Biochemist: The target is coenzyme PQQ synthesis protein D from Intestinibacter bartlettii: MWFNVIMKIKSGYIFRNIADQPMVIPVSDRIADFNGIISLNEAGAFLWRLLEPGAERDELISALLGEYDLSRTDAEKDVDDFIKILSERNVLENQ

The starting antibody Fv is: VH: QVQLQQSRAELARPGASVKMSCKASGYTSTIYYMQWVKQRPGQALEWIGYILMALGTPKNNQKFKDKATLTADKSSSTAYMQLSSLTSDDSAVYYCARTLIYYYYWGQGTTLTVSS VL: DIVLTQSPAILSVTPGDSVSLSCRASQSVSDRLHWYQQRSHESPRLLITYATTLSSGIPSRFSGNGSGTDFTLNINSVETEDFGMYFCQQLTRGSRTFGGGTKLEIK

Predicted structure:
């Protein structure tokens, strides 16, 4: 049986709205990572804020379904795509 | 096991305000919506609004925009609903409820009686 | 506002019968529809989420289908504990209106 894994944003990334554009900026010891600035859409910013202290996949899907008019299937896909992008950018703690 | 404990029944006069609470226990995450529902005797359920506990952001049914104010204290896992400018139409049972995709919990209800 | 019309208003059945309850939305709600059961003097109980997904702990004799505007709750072989009120709820854009309900009662 599989239980949901808690995913959490690594320390050293800050969230900012710059000219109405949500962005994630590496700071401190993350400046040398060469990940660059991550530009987020509105839904991505919403998910990022929930992921900062840690969240499970199903919690993120449920939150997205509560915040936006998505089908369950679309919300699941959007969360999985978002997690995949963050994992590829190496911004999630120990996976 | 998750439980939602609602505050005691209220008796109020027209024009007053009341503040009800709903405390969640048995669950450590704040990533859920606490919704509030009104039910007058013999009538259907009526959605008032919800609040995302983790962010404290409420969303109200437009019908209740000026009637109900939703707030949250995530450190105590407690959601609050304040009803203002009470009339006899506000006499009802009020439920809190939380929903995730696979889980659903309701509080026991708080009865509000508004009488002159 | 999206109006949910439930039919029939009252459904009288004998235990063992199979029944279908209808919920029709005034405009599309995609799959964003829940079904609840409410027995006399109890809090509502979630049966079905997002049109078709059985909630945790709900017997498999309950099922839901539909999408868009037409939704059905099925109860296969009604049991005595199933009598009570049934409500649908739609969940679009922070508007979460309920239907008027169907009373399932013993014939």
């Amino acid at each position: 049986m599989w239980f949901n894994v808690i995913m959490k944003i690594k320390s050293g990334y800050i969230f900012r709205n710059i000219a109405d554009q949500p962005m994630v900026i590496p700071v401190s010891d993350r400046i040398a990572d060469f990940n660059g600035i991550i530009s987020l859409n509105e839904a991505g910013a919403f998910l990022w804020r929930l992921l900062e202290p840690g969240a499970e996949r199903d919690e993120l899907i449920s939150a997205l379904l509560g915040e936006y008019d998505l089908s369950r299937t679309d919300a699941e896909k959007d969360v999985d795509d978002f997690i995949k992008i963050l994992s590829e950018r190496n911004v999630l703690e120990n996976q | 096991q998750v439980q939602l404990q609602q505050s005691r029944a209220e008796l109020a006069r027209p024009g007053a305000s009341v503040k009800m609470s709903c405390k969640a226990s048995g669950y450590t995450s704040t990533i859920y919506y606490m919704q509030w529902v009104k039910q007058r005797p013999g009538q259907a359920l009526e959605w008032i609004g919800y609040i995302l506990m983790a962010l404290g952001t409420p969303k109200n049914n437009q019908k209740f925009k000026d009637k109900a104010t939703l707030t949250a204290d995530k450190s105590s896992s407690t959601a609050y609903m304040q009803l203002s400018s009470l009339t006899s139409d506000d006499s009802a049972v009020y439920y809190c409820a939380r929903t995730l995709i696979y889980y659903y919990y309701w509080g026991q209800g708080t009865t509000l009686t508004v009488s002159s | 506002d999206i109006v949910l019309t439930q039919s029939p208003a009252i459904l009288s059945v004998t235990p063992g019968d199979s029944v279908s309850l209808s919920c029709r939305a005034s405009q599309s709600v995609s799959d964003r529809l829940h079904w609840y059961q409410q027995r006399s003097h109890e809090s509502p109980r979630l049966l079905i989420t997002y049109a078709t997904t059985l909630s945790s702990g709900i017997p498999s004799r309950f099922s839901g289908n539909g999408s868009g505007t037409d939704f059905t709750l099925n109860i296969n072989s009604v049991e005595t504990e199933d009598f009570g009120m049934y409500f649908c709820q739609q969940l679009t854009r922070g508007s979460r209106t309920f239907g008027g309900g169907t009373k399932l009662e013993i014939k």

Structural biologist: Every structure and outcome here is a computed prediction, unconfirmed by experiment.

Biochemist: Numbering each chain sequentially, with HC and LC marking the binder's heavy and light chains, what do HC S29H and L55Y do?

Structural biologist: They are predicted to diminish binding greatly. Originally, HC S29 hydrogen-bonds to target E59, and HC L55 rests against target F46, R49 and L50. Larger rings may not fit, but the variant cannot be placed reliably.

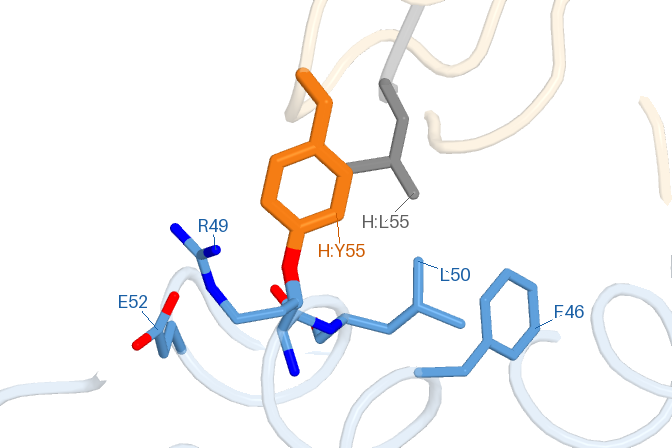
HC L55Y near target F46, R49 and L50, with the old side chain gray, the new orange and the target blue. These views use one predicted model apiece and draw its polar contacts as dashes; only those that persist from model to model count as bonds in the text.

Biochemist: What about HC I101F with LC D31E?

Structural biologist: That is a predicted loss against the template, our best design so far. In CDR-H3, phenylalanine keeps isoleucine's contacts with target I61, S62 and L65 and adds R72. However, LC E31 lets go of target S71 and the R72 backbone, and LC R93 loses its salt bridge to target D69.

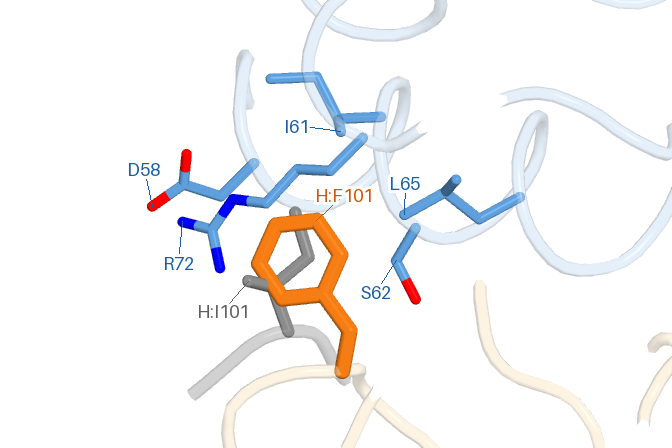
HC I101F beside target I61, S62, L65 and R72.

Biochemist: And HC I101L with LC R32Y, T53I and R93Y?

Structural biologist: A large predicted loss, with no dependable structure. In the template, LC R32 hydrogen-bonds to the target backbone at L65, Y68 and L70, LC T53 bonds to target R72, and LC R93 pairs with target D69. Stripping out these polar groups may be costly.

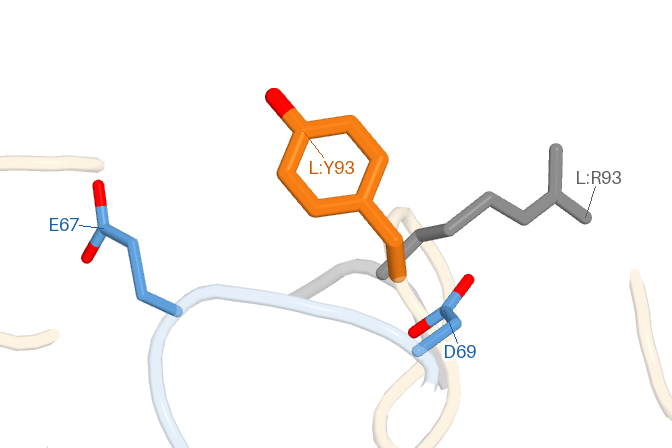
LC R93Y overlaid on the template's pose, near target E67 and D69.

Biochemist: How does HC Y33I fare with LC Y50F, L91V and R96E?

Structural biologist: It is predicted to diminish binding sharply, and its placement is uncertain. Isoleucine cannot reproduce HC Y33's hydrogen bonds to target A63 and E67. LC R96E may also bring unwelcome negative charge toward an acidic surface.

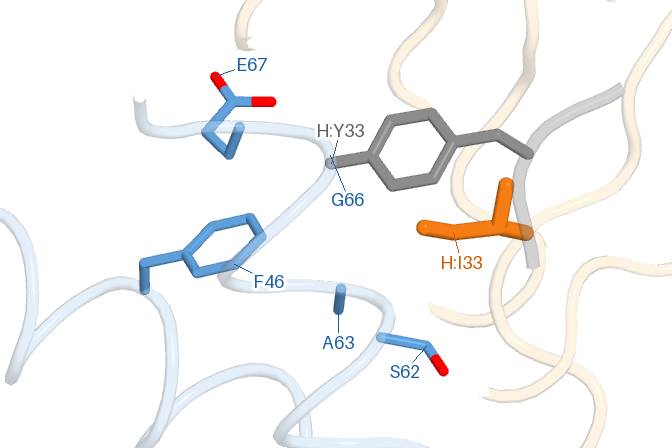
HC Y33I near target A63, G66 and E67.

Biochemist: Suppose HC I101F comes with LC S30L, R32W and L91K?

Structural biologist: The predicted loss is large. LC S30 and L91 only graze the target, so I suspect the removal of LC R32's backbone bonds matters more, though the new contacts are unresolved.

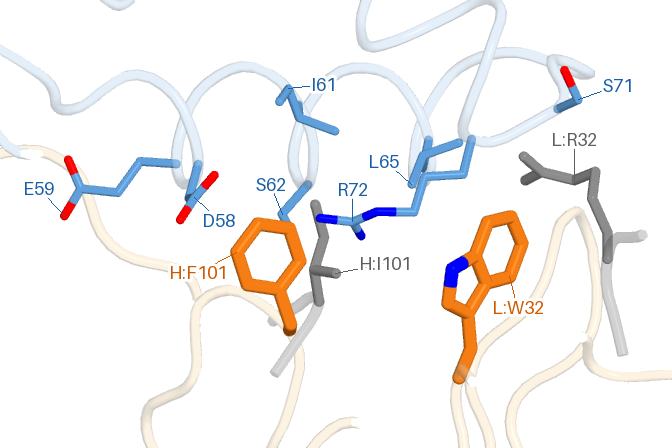
HC I101F and LC R32W with target S62, L65, S71 and R72.

Biochemist: What happens with HC I31R and LC Y50W?

Structural biologist: Binding is predicted to diminish steeply. HC I31 nestles against target L50, A55 and E59, and LC Y50 against target L65 and R72. Bulkier residues might crowd these sites, but there is no trustworthy pose to check.

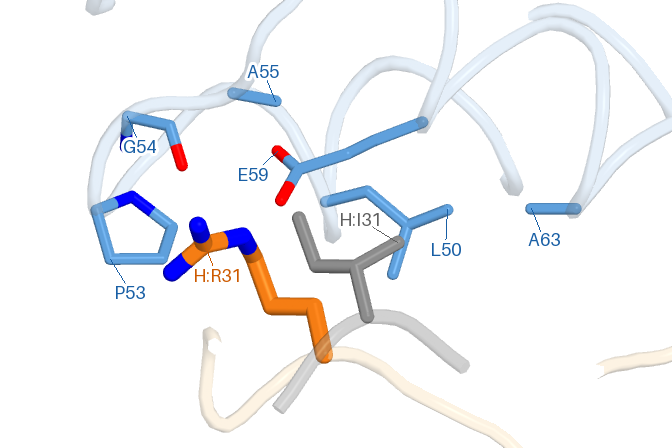
HC I31R overlaid on the template's pose, near target L50, A55 and E59.

Biochemist: And HC Y33F with I101H?

Structural biologist: This pair is predicted to boost binding and enters the template. HC F33 gives up tyrosine's hydrogen bonds but lies against target A63, G66 and E67, while HC Y50 switches its bond from target G66 to E67. HC H101 trades isoleucine's nonpolar contacts for hydrogen bonds to target R72 and, through its own backbone, S62, which may suit this polar patch. LC D31's contacts disappear. Neither change can be credited alone.

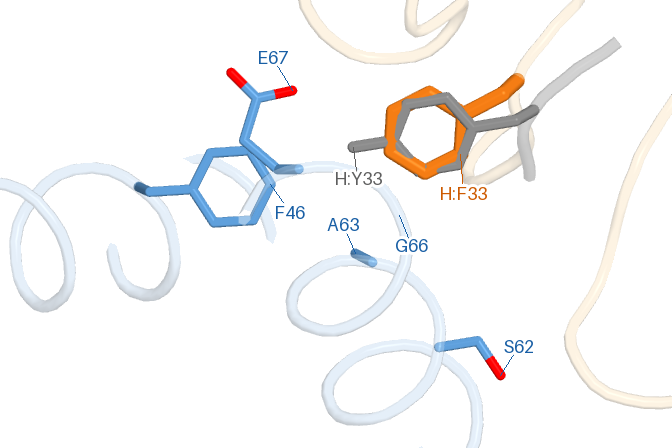
HC Y33F beside target A63, G66 and E67.

Biochemist: From there, what do LC R32L, Y50F, L91E and T92R give?

Structural biologist: They give a large predicted loss. LC R32's backbone bonds and salt bridge to target D69 give way to a leucine contact with target L65, and HC H101 loses its bond to target R72. New salt bridges, including LC R92 to target D69, apparently cannot compensate.

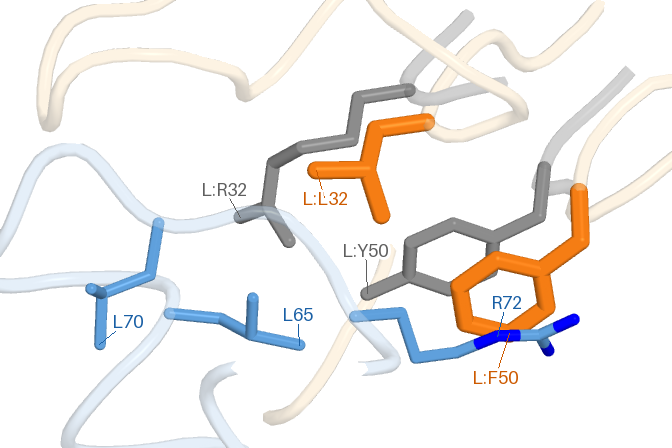
LC R32L and Y50F near target L65, L70 and R72, with the old binder overlaid on the new pose.

Biochemist: What of HC T28S and L100D?

Structural biologist: Predicted binding is essentially unchanged, so the template stays. Neither original residue engages the target steadily, and the new aspartate merely brushes target S62.

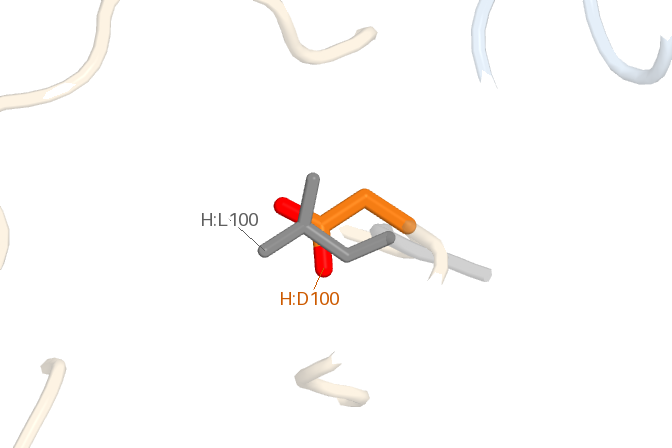
HC L100D, with no target residue near enough to draw.

Biochemist: How about HC F33P and L55W with LC R32Y and R93Q?

Structural biologist: These bring a heavy predicted loss and no reliable placement. Proline removes the ring lying against target A63, G66 and E67 and may distort CDR-H1. Both LC arginines contacting target D69 also go, so several causes are plausible.

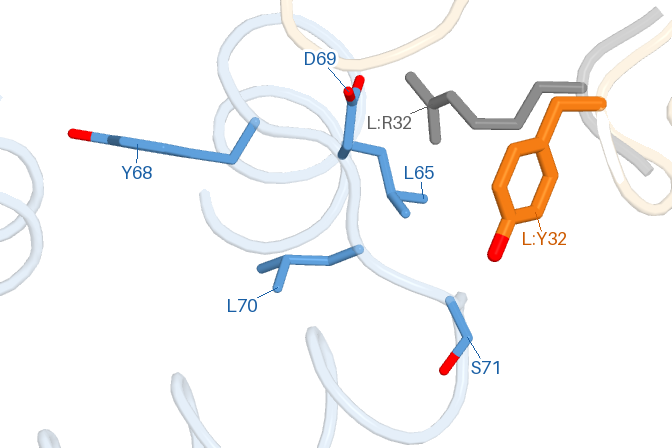
LC R32Y overlaid on the template's pose, near target L65, Y68, D69 and L70.

Biochemist: And HC L100D, Y103G and Y104E with LC T92S?

Structural biologist: A predicted gain makes this the template. LC S92 hydrogen-bonds to target D69, which threonine hardly reaches. The changed HC residues make little or no contact, but neighboring HC H101 now leans on target D58 and E59 and releases R72. The serine bond, a reshaped CDR-H3 or both could be responsible.

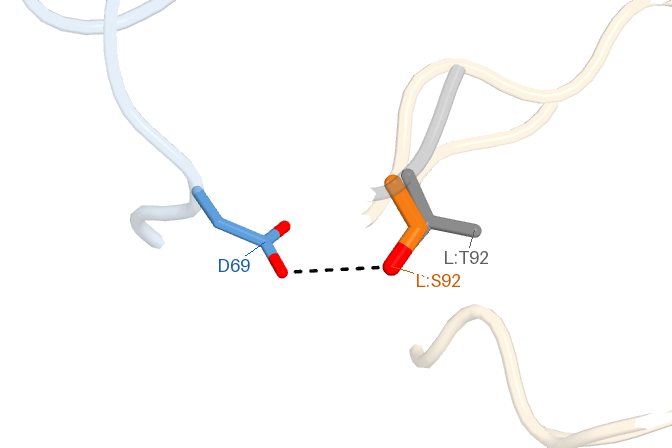
LC T92S beside target D69.

Biochemist: What follows from HC L55R and H101V?

Structural biologist: They are predicted to diminish binding severely. Where leucine fits against target F46, R49 and L50, HC R55 puts a positive charge near R49, probably repelling it. HC V101 still touches target D58 but loses E59 and the bond to S62.

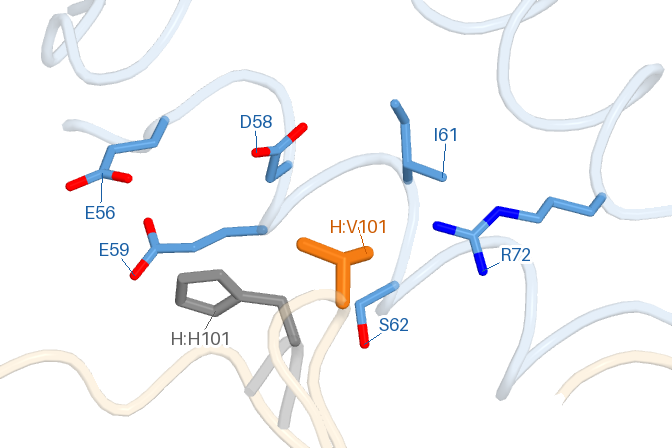
HC H101V near target D58, E59 and S62.

Biochemist: And HC Y50S with LC S92N?

Structural biologist: Predicted binding holds about level, and the template is kept. HC S50 drops the hydrogen bond to target E67, and LC N92 touches target D69 without bonding. LC R32's salt bridge and LC R96's bond to target G66 also vanish. The contacts don't explain why this costs so little.

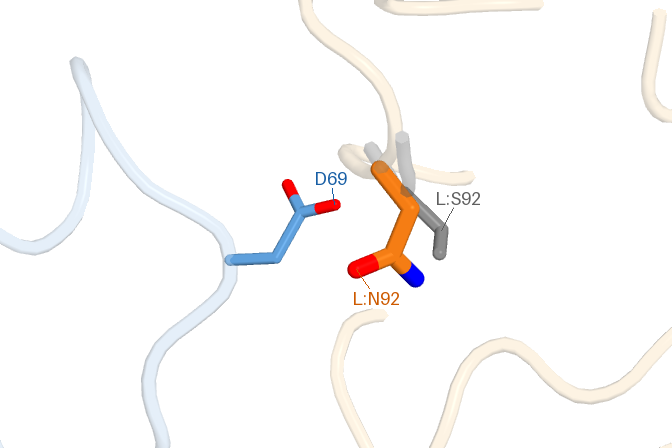
LC S92N beside target D69.

Biochemist: How do HC T57I and H101F compare?

Structural biologist: The result is a predicted loss. HC I57 only skims target R49. HC F101, like valine, keeps target D58 but loses E59 and S62, suggesting that histidine suits this acidic stretch better.

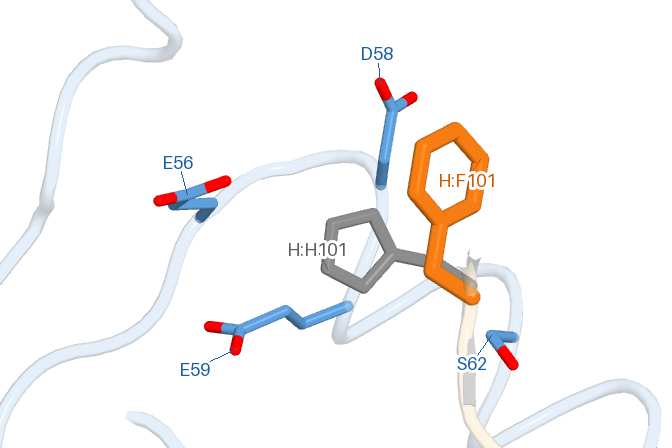
HC H101F near target D58, E59 and S62.

Biochemist: What about HC F33H with LC R32L?

Structural biologist: That design shows a large predicted loss. HC H33 gains a hydrogen bond to target E67, but HC Y50 loses its own, and the binder shifts. LC L32 scarcely reaches target D69 and L70, so arginine's missing bonds are a likely cause.

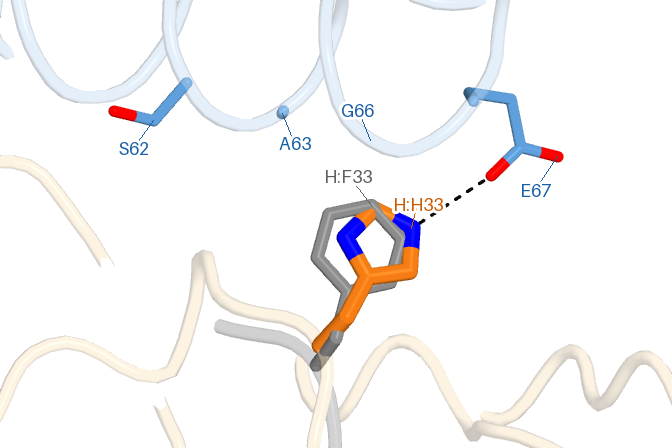
HC F33H near target A63, G66 and E67.

Biochemist: Which design is best overall?

Structural biologist: The one carrying HC Y33F, L100D, I101H, Y103G and Y104E with LC T92S, a large predicted gain over the start: VH: QVQLQQSRAELARPGASVKMSCKASGYTSTIYFMQWVKQRPGQALEWIGYILMALGTPKNNQKFKDKATLTADKSSSTAYMQLSSLTSDDSAVYYCARTDHYGEYWGQGTTLTVSS VL: DIVLTQSPAILSVTPGDSVSLSCRASQSVSDRLHWYQQRSHESPRLLITYATTLSSGIPSRFSGNGSGTDFTLNINSVETEDFGMYFCQQLSRGSRTFGGGTKLEIK

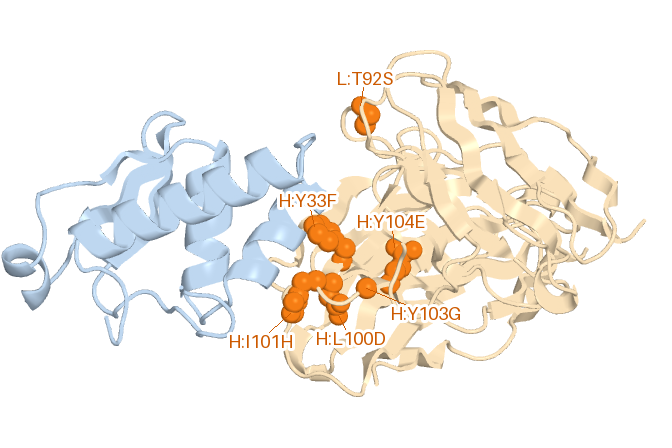
The final complex, with the target pale blue, the binder pale orange and the changed side chains as orange spheres.

Biochemist: So what does this target want from a binder?

Structural biologist: The predictions favor arginine at LC 32, bonding to target D69 and the surrounding backbone, supported by LC S92 and R93. Every design replacing it fares far worse, though always alongside other changes. They also favor nonpolar HC I31, L52 and L55 around target F46 and L50, phenylalanine at HC 33 paired with histidine at HC 101, and hydrogen-bond donors at HC 27 and 29 for target E59. They argue against positive charge beside target R49, bulkier residues at HC 31 or 55, and swapping HC H101 for a nonpolar side chain.